A leucine sits among charged and polar neighbors on a helix of the target, a DUF2188 domain-containing protein from Pseudomonadota. That helix, with nearby strands and loops, formed the site for a designed antibody Fv.

Target sequence: MSDNDYSVYRGKDGKWRGKRQGASRSSVTGSTQKEVIDATRELTRSSKGELSIHRGDNGRIRDKWSYGNDPRDIDG

Starting Fv: VH: QVQLVQSGAEVKKPGASVKVSCKAFGYTFTSYFIHWVRQAPGQGLEWVGWIYPKVSVINYAQKFQGRVTMTRDTSISTAYMELSRLRSDDTAVYYCARRSSKSNALYIWGQGTMVTVSS VL: DIQMTQSPSSVSASVGDRVTIACRASESVKSNLNWYQQRPGKAPQLLIYAASNLQSGVPSRFSGSGSGTDFTLTINSLQPEDFATYYCQQDFIIPETFGGGTKLEIK

Co-folded model of the target and the binder:
Amino acid sequence: MSDNDYSVYRGKDGKWRGKRQGASRSSVTGSTQKEVIDATRELTRSSKGELSIHRGDNGRIRDKWSYGNDPRDIDG
Amino acid sequence: QVQLVQSGAEVKKPGASVKVSCKAFGYTFTSYFIHWVRQAPGQGLEWVGWIYPKVSVINYAQKFQGRVTMTRDTSISTAYMELSRLRSDDTAVYYCARRSSKSNALYIWGQGTMVTVSS
Amino acid sequence: DIQMTQSPSSVSASVGDRVTIACRASESVKSNLNWYQQRPGKAPQLLIYAASNLQSGVPSRFSGSGSGTDFTLTINSLQPEDFATYYCQQDFIIPETFGGGTKLEIK
């Protein structure tokens, strides 16, 4: 896991969060998964990491995107 | 040309509120976080918080939690920062800033808005 | 929060000199360290991002190095326009924190 990576998950308080790997606190908090995914994707694009999206009901990863060393460098 | 243009200087009394605007030009306003950073006279730079205009996702530095509100109006590509219950030590230049296209680093800065809090 | 300590707080130098400014983070920020130049009355301007990458349009006499907690900004062959205040800044963890600044003055 890279320290440029982010995870989106639902916290115990019911709010959605985007958190950088190794951080002591989340970078994004919001009421819906969609808005948190959108904001955290931008952060992950700028850090050039991998974004993992966790299900709200069971915490399992449902989606992953990489913005780093992909040969198809999405951000150029 | 990409730029951020801020509202003019403000003079306030302790206990009042101030709302600073930051209008974006030359790029898709909703695609980038807007950061707010302040600088007291003769002092260094201090991060206040950020907003992601696409979805109004927001974080504040803990010291401002409860006194700062960041908003935006996407129809006019404008972000706002409101600081309430002003104290004399809130006297500072308030900047909005945006990251470069290549990194997290703050590349585009507004010109700054001087907020003076005095009795 | 990550504390950023710059040294020296000020330095006097002459045109043509080489100057090195240090920045230390209270915990590792990996390579997530930026350098800014600020002239009196102006907004900061980005010089170096991700520890060592020169921002487009910045003269090659500026360079950055370091990783983890210890970083340096080096200015080779100072020019008159380089007399300003310099700030380091980490963007690894919010709140994003800045060093206290280093004022570079003409001797």
């Amino acid at each position: 896991m890279s320290d440029n990576d982010y995870s989106v998950y639902r916290g115990k308080d019911g709010k959605w969060r985007g958190k950088r790997q190794g951080a002591s606190r989340s970078s994004v908090t919001g009421s819906t998964q969609k808005e948190v995914i959108d904001a955290t994707r931008e952060l992950t694009r700028s850090s050039k990491g991998e974004l993992s999206i966790h299900r709200g009901d069971n915490g399992r990863i449902r989606d992953k995107w990489s913005y780093g060393n992909d040969p198809r460098d999405i951000d150029g | 040309q990409v730029q951020l243009v801020q509202s003019g200087a403000e003079v306030k009394k302790p206990g009042a509120s101030v709302k600073v605007s930051c209008k974006a030009f030359g790029y898709t306003f909703t695609s980038y976080f807007i950061h707010w950073v302040r600088q007291a006279p003769g002092q260094g730079l201090e991060w206040v918080g950020w907003i992601y205009p696409k979805v109004s996702v927001i974080n504040y530095a803990q010291k401002f939690q409860g006194r700062v509100t960041m908003t935006r109006d996407t129809s006019i590509s404008t972000a706002y920062m409101e600081l309430s219950r002003l104290r004399s030590d809130d006297t500072a230049v308030y900047y909005c800033a945006r990251r470069s296209s290549k990194s997290n680093a703050l590349y585009i800065w507004g010109q700054g808005t001087m907020v003076t809090v005095s009795s | 929060d990550i504390q950023m300590t710059q040294s020296p707080s000020s330095v006097s130098a002459s045109v043509g000199d080489r100057v090195t400014i240090a920045c230390r983070a209270s915990e590792s920020v990996k390579s997530n360290l930026n350098w800014y130049q600020q002239r009196p009355g102006k907004a900061p301007q980005l010089l170096i991002y991700a520890a060592s990458n020169l921002q487009s349009g910045v003269p090659s006499r500026f360079s950055g190095s370091g990783s983890g907690t210890d970083f340096t900004l080096t200015i080779n062959s100072l020019q008159p326009e380089d007399f300003a205040t310099y700030y380091c800044q980490q963007d690894f963890i919010i709140p994003e924190t800045f060093g206290g600044g280093t004022k570079l003055e003409i001797k």

Every structure here was computed, and each effect on binding reflects a structure prediction model's assessment of the interface, not a measurement. Antibody residues are marked HC (heavy chain) or LC (light chain), unmarked residues belong to the target, and numbering runs sequentially along each chain.

In the starting model, the leucine, Leu43, lay against HC Phe33 and HC Trp50. HC Tyr52 covered Asp38, Ala39 and Glu42, while the light chain reached Arg20 and the loop beyond it. This design was the initial template, replaced only when a candidate outranked it.

The first candidate combined HC Val57→Ile, HC Tyr107→Asp and LC Ile93→Glu, and came out level in the prediction. HC Ile57, in CDR-H2, met Val28, Glu35 and Ala39 just as valine had, and HC position 107 stayed without lasting contact. LC Glu93, in CDR-L3, traded packing on Ala23 for hydrogen bonds to Ser24. Elsewhere, a salt bridge to Asp3 appeared and that to Glu42 disappeared.

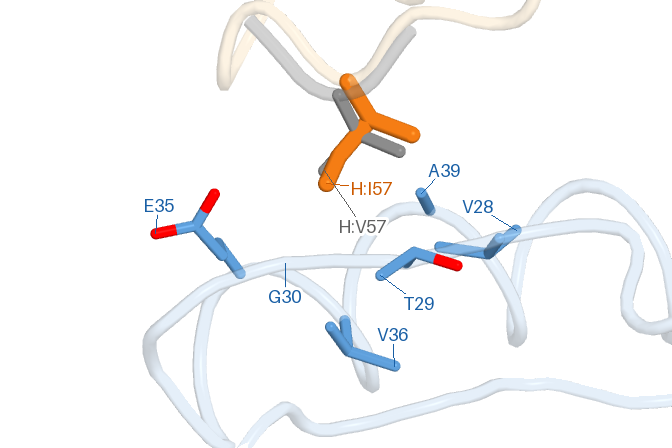
HC Val57→Ile beside Val28, Glu35 and Ala39, with the old side chain gray, the new one orange and target residues blue. Throughout, dashed lines are the polar contacts of just the one model drawn; the discussion ignores those that don't recur across predictions.

Pairing HC Arg99→Gln with LC Ile93→Glu was predicted to strengthen binding. In CDR-H3, glutamine gave up the arginine's salt bridge to Glu42, but the backbones of HC Ser101 and HC Ser103 gained hydrogen bonds to Arg45 and Ser46, respectively. A shorter, neutral side chain may have let the loop settle against the helix. LC Glu93 again bonded to Ser24. Neither substitution was tested alone, and both entered the template.

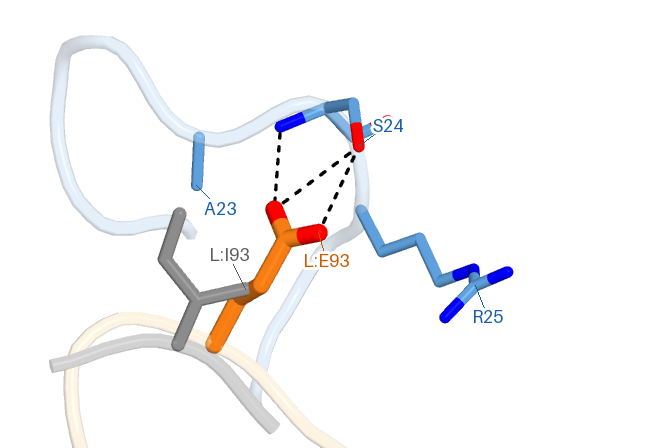
LC Ile93→Glu beside Ala23, Ser24 and Arg25.

The CDR-H3 substitutions HC Arg98→His, HC Ser101→Asn and HC Asn104→Trp came out far behind in the prediction. HC Asn104 had hydrogen-bonded to Tyr6, Arg20, Ser46 and the Leu43 backbone; tryptophan packed against Tyr6 and Leu43 but bonded only to Tyr6. The other substitutions removed a salt bridge and hydrogen bonds to Asp75. Added bulk apparently could not replace this polar network.

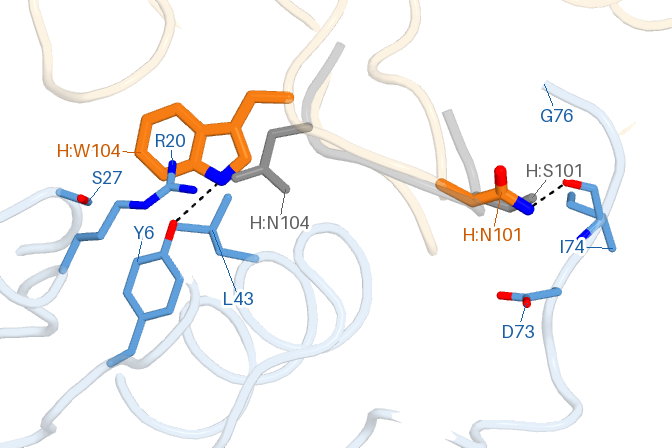
HC Asn104→Trp and HC Ser101→Asn near Tyr6, Arg20, Leu43 and Ile74.

HC Ser100→His with HC Asn104→Leu was computed to be unfavorable. HC position 100 had little contact before or after. The leucine rested on Leu43 and Ser46, but its hydrocarbon side chain could make none of the asparagine's hydrogen bonds, a loss that new bonds from HC Gln99 seemingly did not offset.

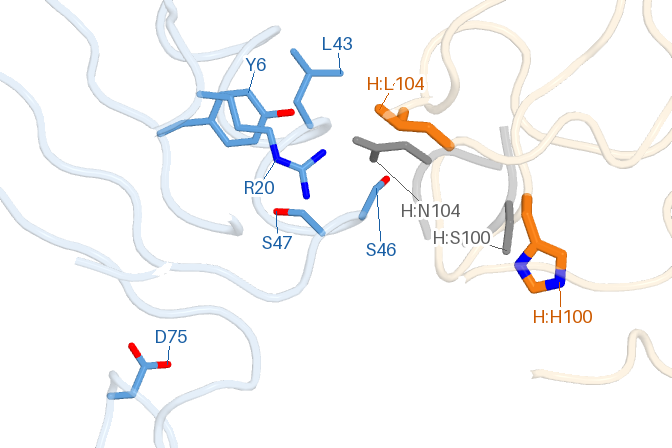
HC Asn104→Leu and HC Ser100→His near Tyr6, Leu43, Ser46 and Asp75.

A candidate carrying HC Arg98→Lys and LC Asn32→Tyr was predicted to bind more weakly. The tyrosine, in CDR-L1, preserved a hydrogen bond to Arg20 and added bonds to Asn4 and the Asp3 backbone. However, lysine did not keep the Asp75 salt bridge despite its positive charge, and HC Asn104 lost its bonds to Arg20 and Leu43. These losses may have outweighed the gains.

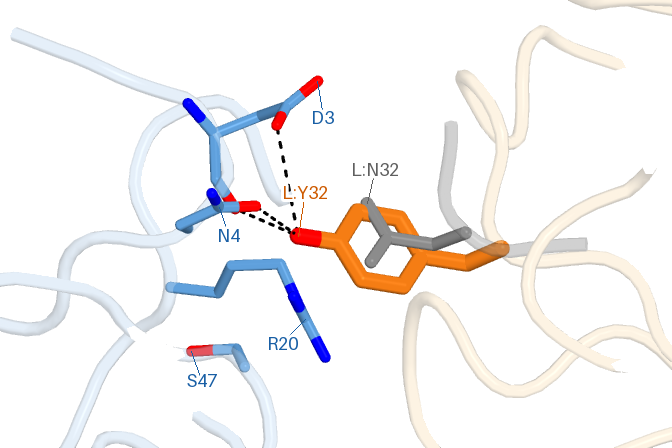
LC Asn32→Tyr beside Asp3, Asn4 and Arg20.

HC Val57→Ile, HC Lys102→Ser and HC Asn104→His together came out ahead in the prediction. Histidine retained the hydrogen bonds to Ser46 and the Leu43 backbone, gave up those to Tyr6 and Arg20, and packed against Tyr6, Leu43 and Ser46. A compact polar ring plausibly suits this partly hydrophobic spot. HC Ser102 replaced the lysine's contact with Asp73 by a backbone hydrogen bond to Lys48, while HC Ile57 kept valine's neighbors. The credit belonged to the set, and all three entered the template.

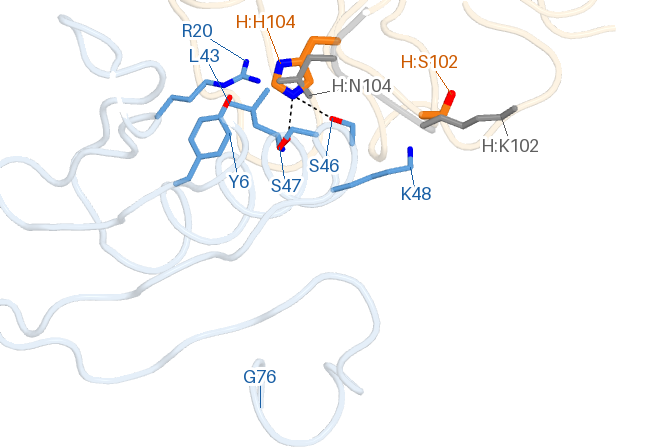
HC Asn104→His and HC Lys102→Ser near Tyr6, Leu43, Ser46 and Lys48.

With HC Phe33→Pro, LC Phe92→Met and LC Ile94→Leu, the Fv was far less likely to bind, by the model. HC Phe33, in CDR-H1, had covered Ala39, Glu42 and Leu43. In CDR-L3, LC Phe92 had lain against Arg20, Gly22 and Ala23, and LC Ile94 against Ser27. The model could not place this candidate reliably, so the loss of aromatic packing is only a plausible cause.

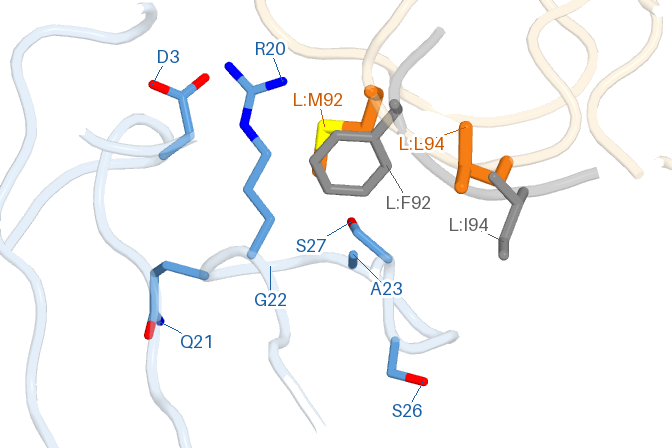
LC Phe92→Met and LC Ile94→Leu near Arg20, Ala23 and Ser27.

HC Tyr52→Val with LC Pro95→Asp was predicted to weaken binding greatly. Valine, probably too short, kept none of the tyrosine's contacts with Asp38, Ala39 and Glu42, and HC Phe33 and HC His104 also lost contacts along the helix. A new salt bridge from LC Asp95 to Arg25 did not rescue the candidate.

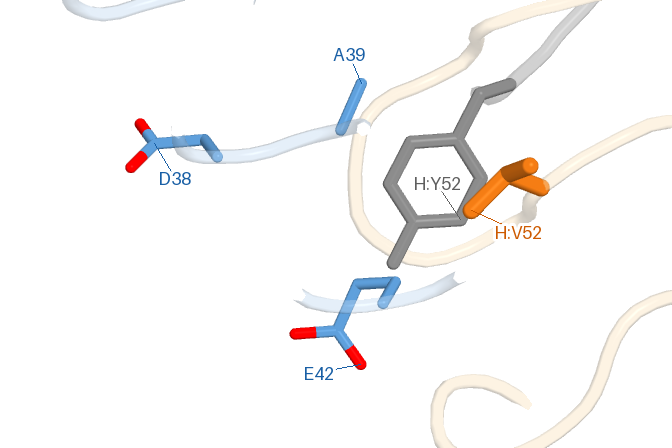
HC Tyr52→Val beside Asp38, Ala39 and Glu42.

The combination of HC Ile57→Val and HC His104→Leu fell behind in the prediction. Valine touched the same residues as isoleucine. Leucine still packed against Leu43 and Ser46 but lacked histidine's hydrogen bonds and Tyr6 contact, again suggesting that hydrophobic packing alone serves this position poorly.

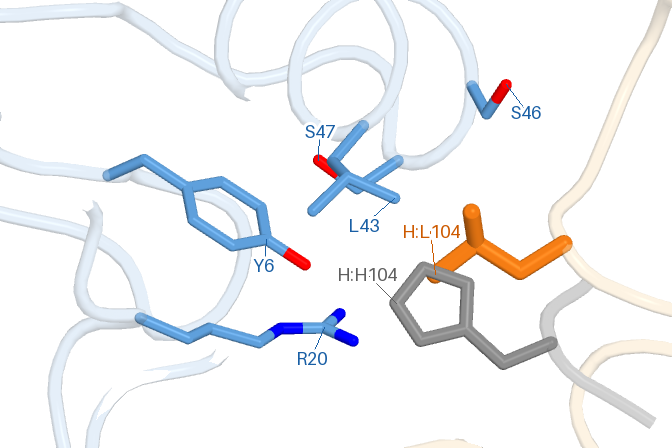
HC His104→Leu beside Tyr6, Leu43 and Ser46.

HC Ser31→Arg and HC Val55→Arg were computed to be neutral as a pair. HC Arg55, in CDR-H2, added a salt bridge with Asp38 to valine's packing but approached Lys34, while HC Arg31 came close to Arg45. Attraction and repulsion may have cancelled on this helix of mixed charge.

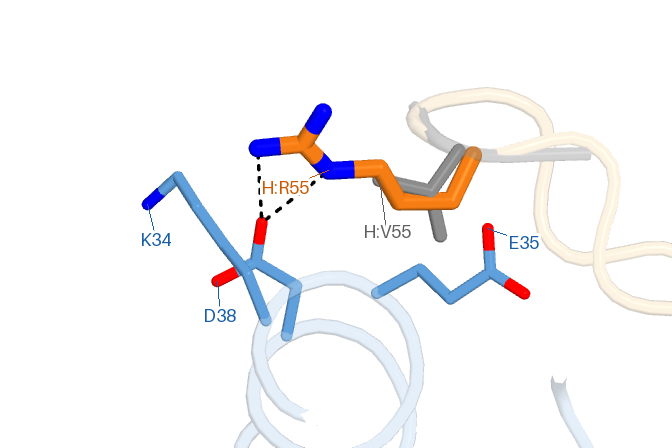
HC Val55→Arg beside Lys34, Glu35 and Asp38.

Predicted binding was essentially unchanged by HC Ser31→Asp with HC Ser100→Gly. Before and after, these positions only grazed Glu42 and Ser46, respectively, so there was probably little to gain or lose.

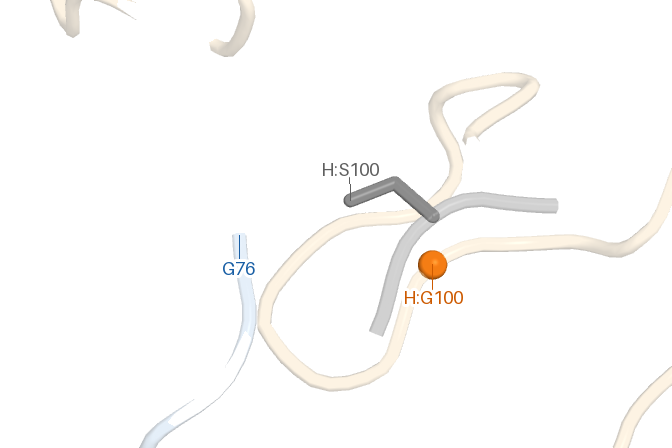
HC Ser100→Gly shown with Gly76.

HC Asn59→Leu with LC Asn32→Val tied with the template in the prediction. HC position 59 remained peripheral. LC Val32 packed against Arg20 instead of hydrogen-bonding to it, and LC Asp91 gained a salt bridge to that arginine, perhaps compensating.

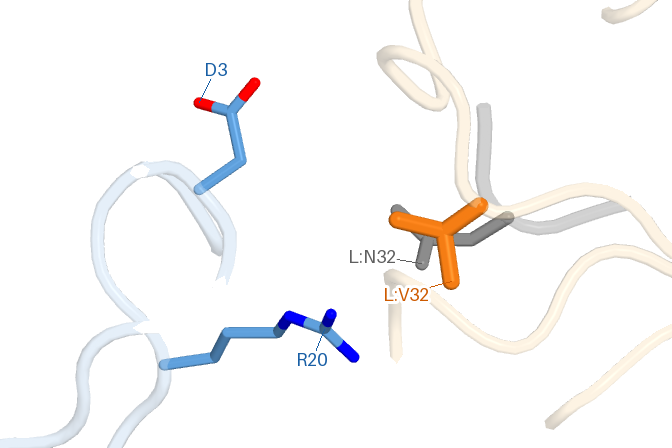
LC Asn32→Val beside Asp3 and Arg20.

A candidate with HC Ile34→Leu, HC Ser100→Ala and HC Ser102→Asn was about as likely to bind as the template, by the model. The first two positions made little or no contact. HC Asn102 exchanged the backbone bond to Lys48 for packing against Asp73, apparently an even trade.

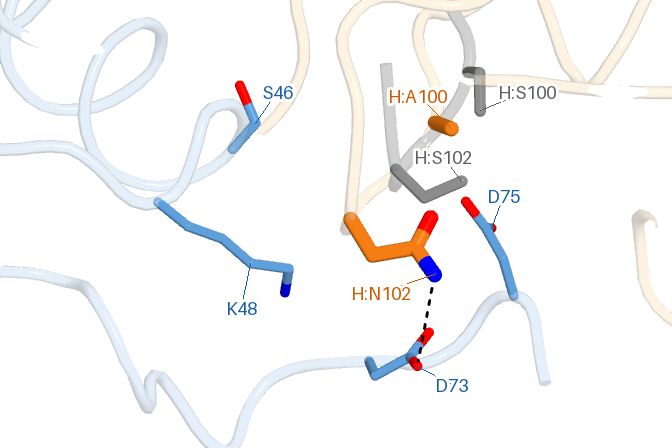
HC Ser102→Asn and HC Ser100→Ala near Ser46, Lys48, Asp73 and Asp75.

HC Trp50→Arg, HC Tyr52→Ile and HC Ser103→Lys were computed to be strongly unfavorable together. In CDR-H2, arginine bonded to the Ser27 backbone but lost tryptophan's packing on Ser27 and Leu43, and isoleucine reached only Ala39. New polar contacts, including one from HC Lys103 to Asn4, seemed a poor substitute for broad rings against the helix.

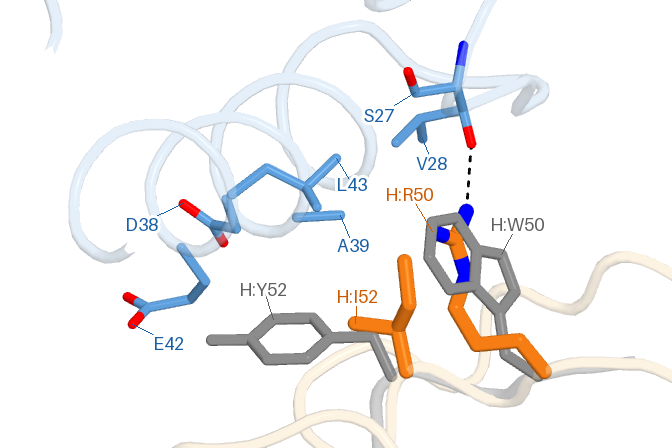
HC Tyr52→Ile and HC Trp50→Arg near Ser27, Ala39, Glu42 and Leu43.

HC Ile34→Leu with HC Val55→Thr left predicted binding about the same. HC position 34 again made no lasting contact. Threonine, similar in shape to valine, stayed against Glu35 but no longer covered Asp38, suggesting that the latter contact mattered little.

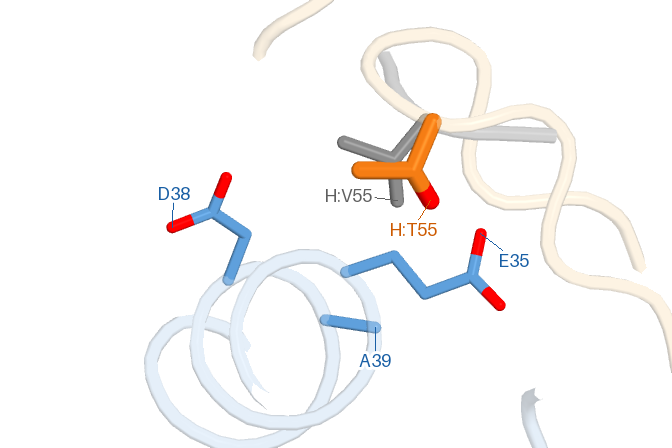
HC Val55→Thr beside Glu35, Asp38 and Ala39.

The best design was therefore the sixth candidate, carrying HC Val57→Ile, HC Arg99→Gln, HC Lys102→Ser, HC Asn104→His and LC Ile93→Glu. Its interface was modelled with confidence, and it came out far ahead of the starting Fv in the prediction.

Final Fv: VH: QVQLVQSGAEVKKPGASVKVSCKAFGYTFTSYFIHWVRQAPGQGLEWVGWIYPKVSIINYAQKFQGRVTMTRDTSISTAYMELSRLRSDDTAVYYCARQSSSSHALYIWGQGTMVTVSS VL: DIQMTQSPSSVSASVGDRVTIACRASESVKSNLNWYQQRPGKAPQLLIYAASNLQSGVPSRFSGSGSGTDFTLTINSLQPEDFATYYCQQDFEIPETFGGGTKLEIK

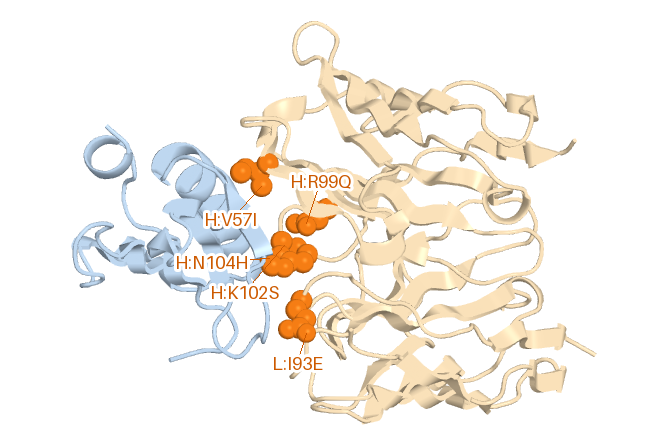
The final complex, with the target pale blue, the Fv pale orange and side chains that differ from the start as orange spheres.

Against this target, the predictions favor aromatic side chains at HC 33, 50 and 52, covering the helix around Ala39 and Leu43. At HC 104 they favor a compact residue such as histidine that packs while hydrogen-bonding to Ser46 and the Leu43 backbone, accompanied by neutral HC Gln99 and HC Ser102. Valine or isoleucine fits at HC 57. The favored light chain lays LC Phe92 against Arg20, bonds LC Glu93 to Ser24 and rests LC Ile94 on Ser27, while HC 31, 34, 55 and 59 appear tolerant of change. Because substitutions came in groups, these preferences are inferences, but the predictions argue against removing the aromatic rings, placing leucine or tryptophan at HC 104, or relying on an added salt bridge to replace lost packing.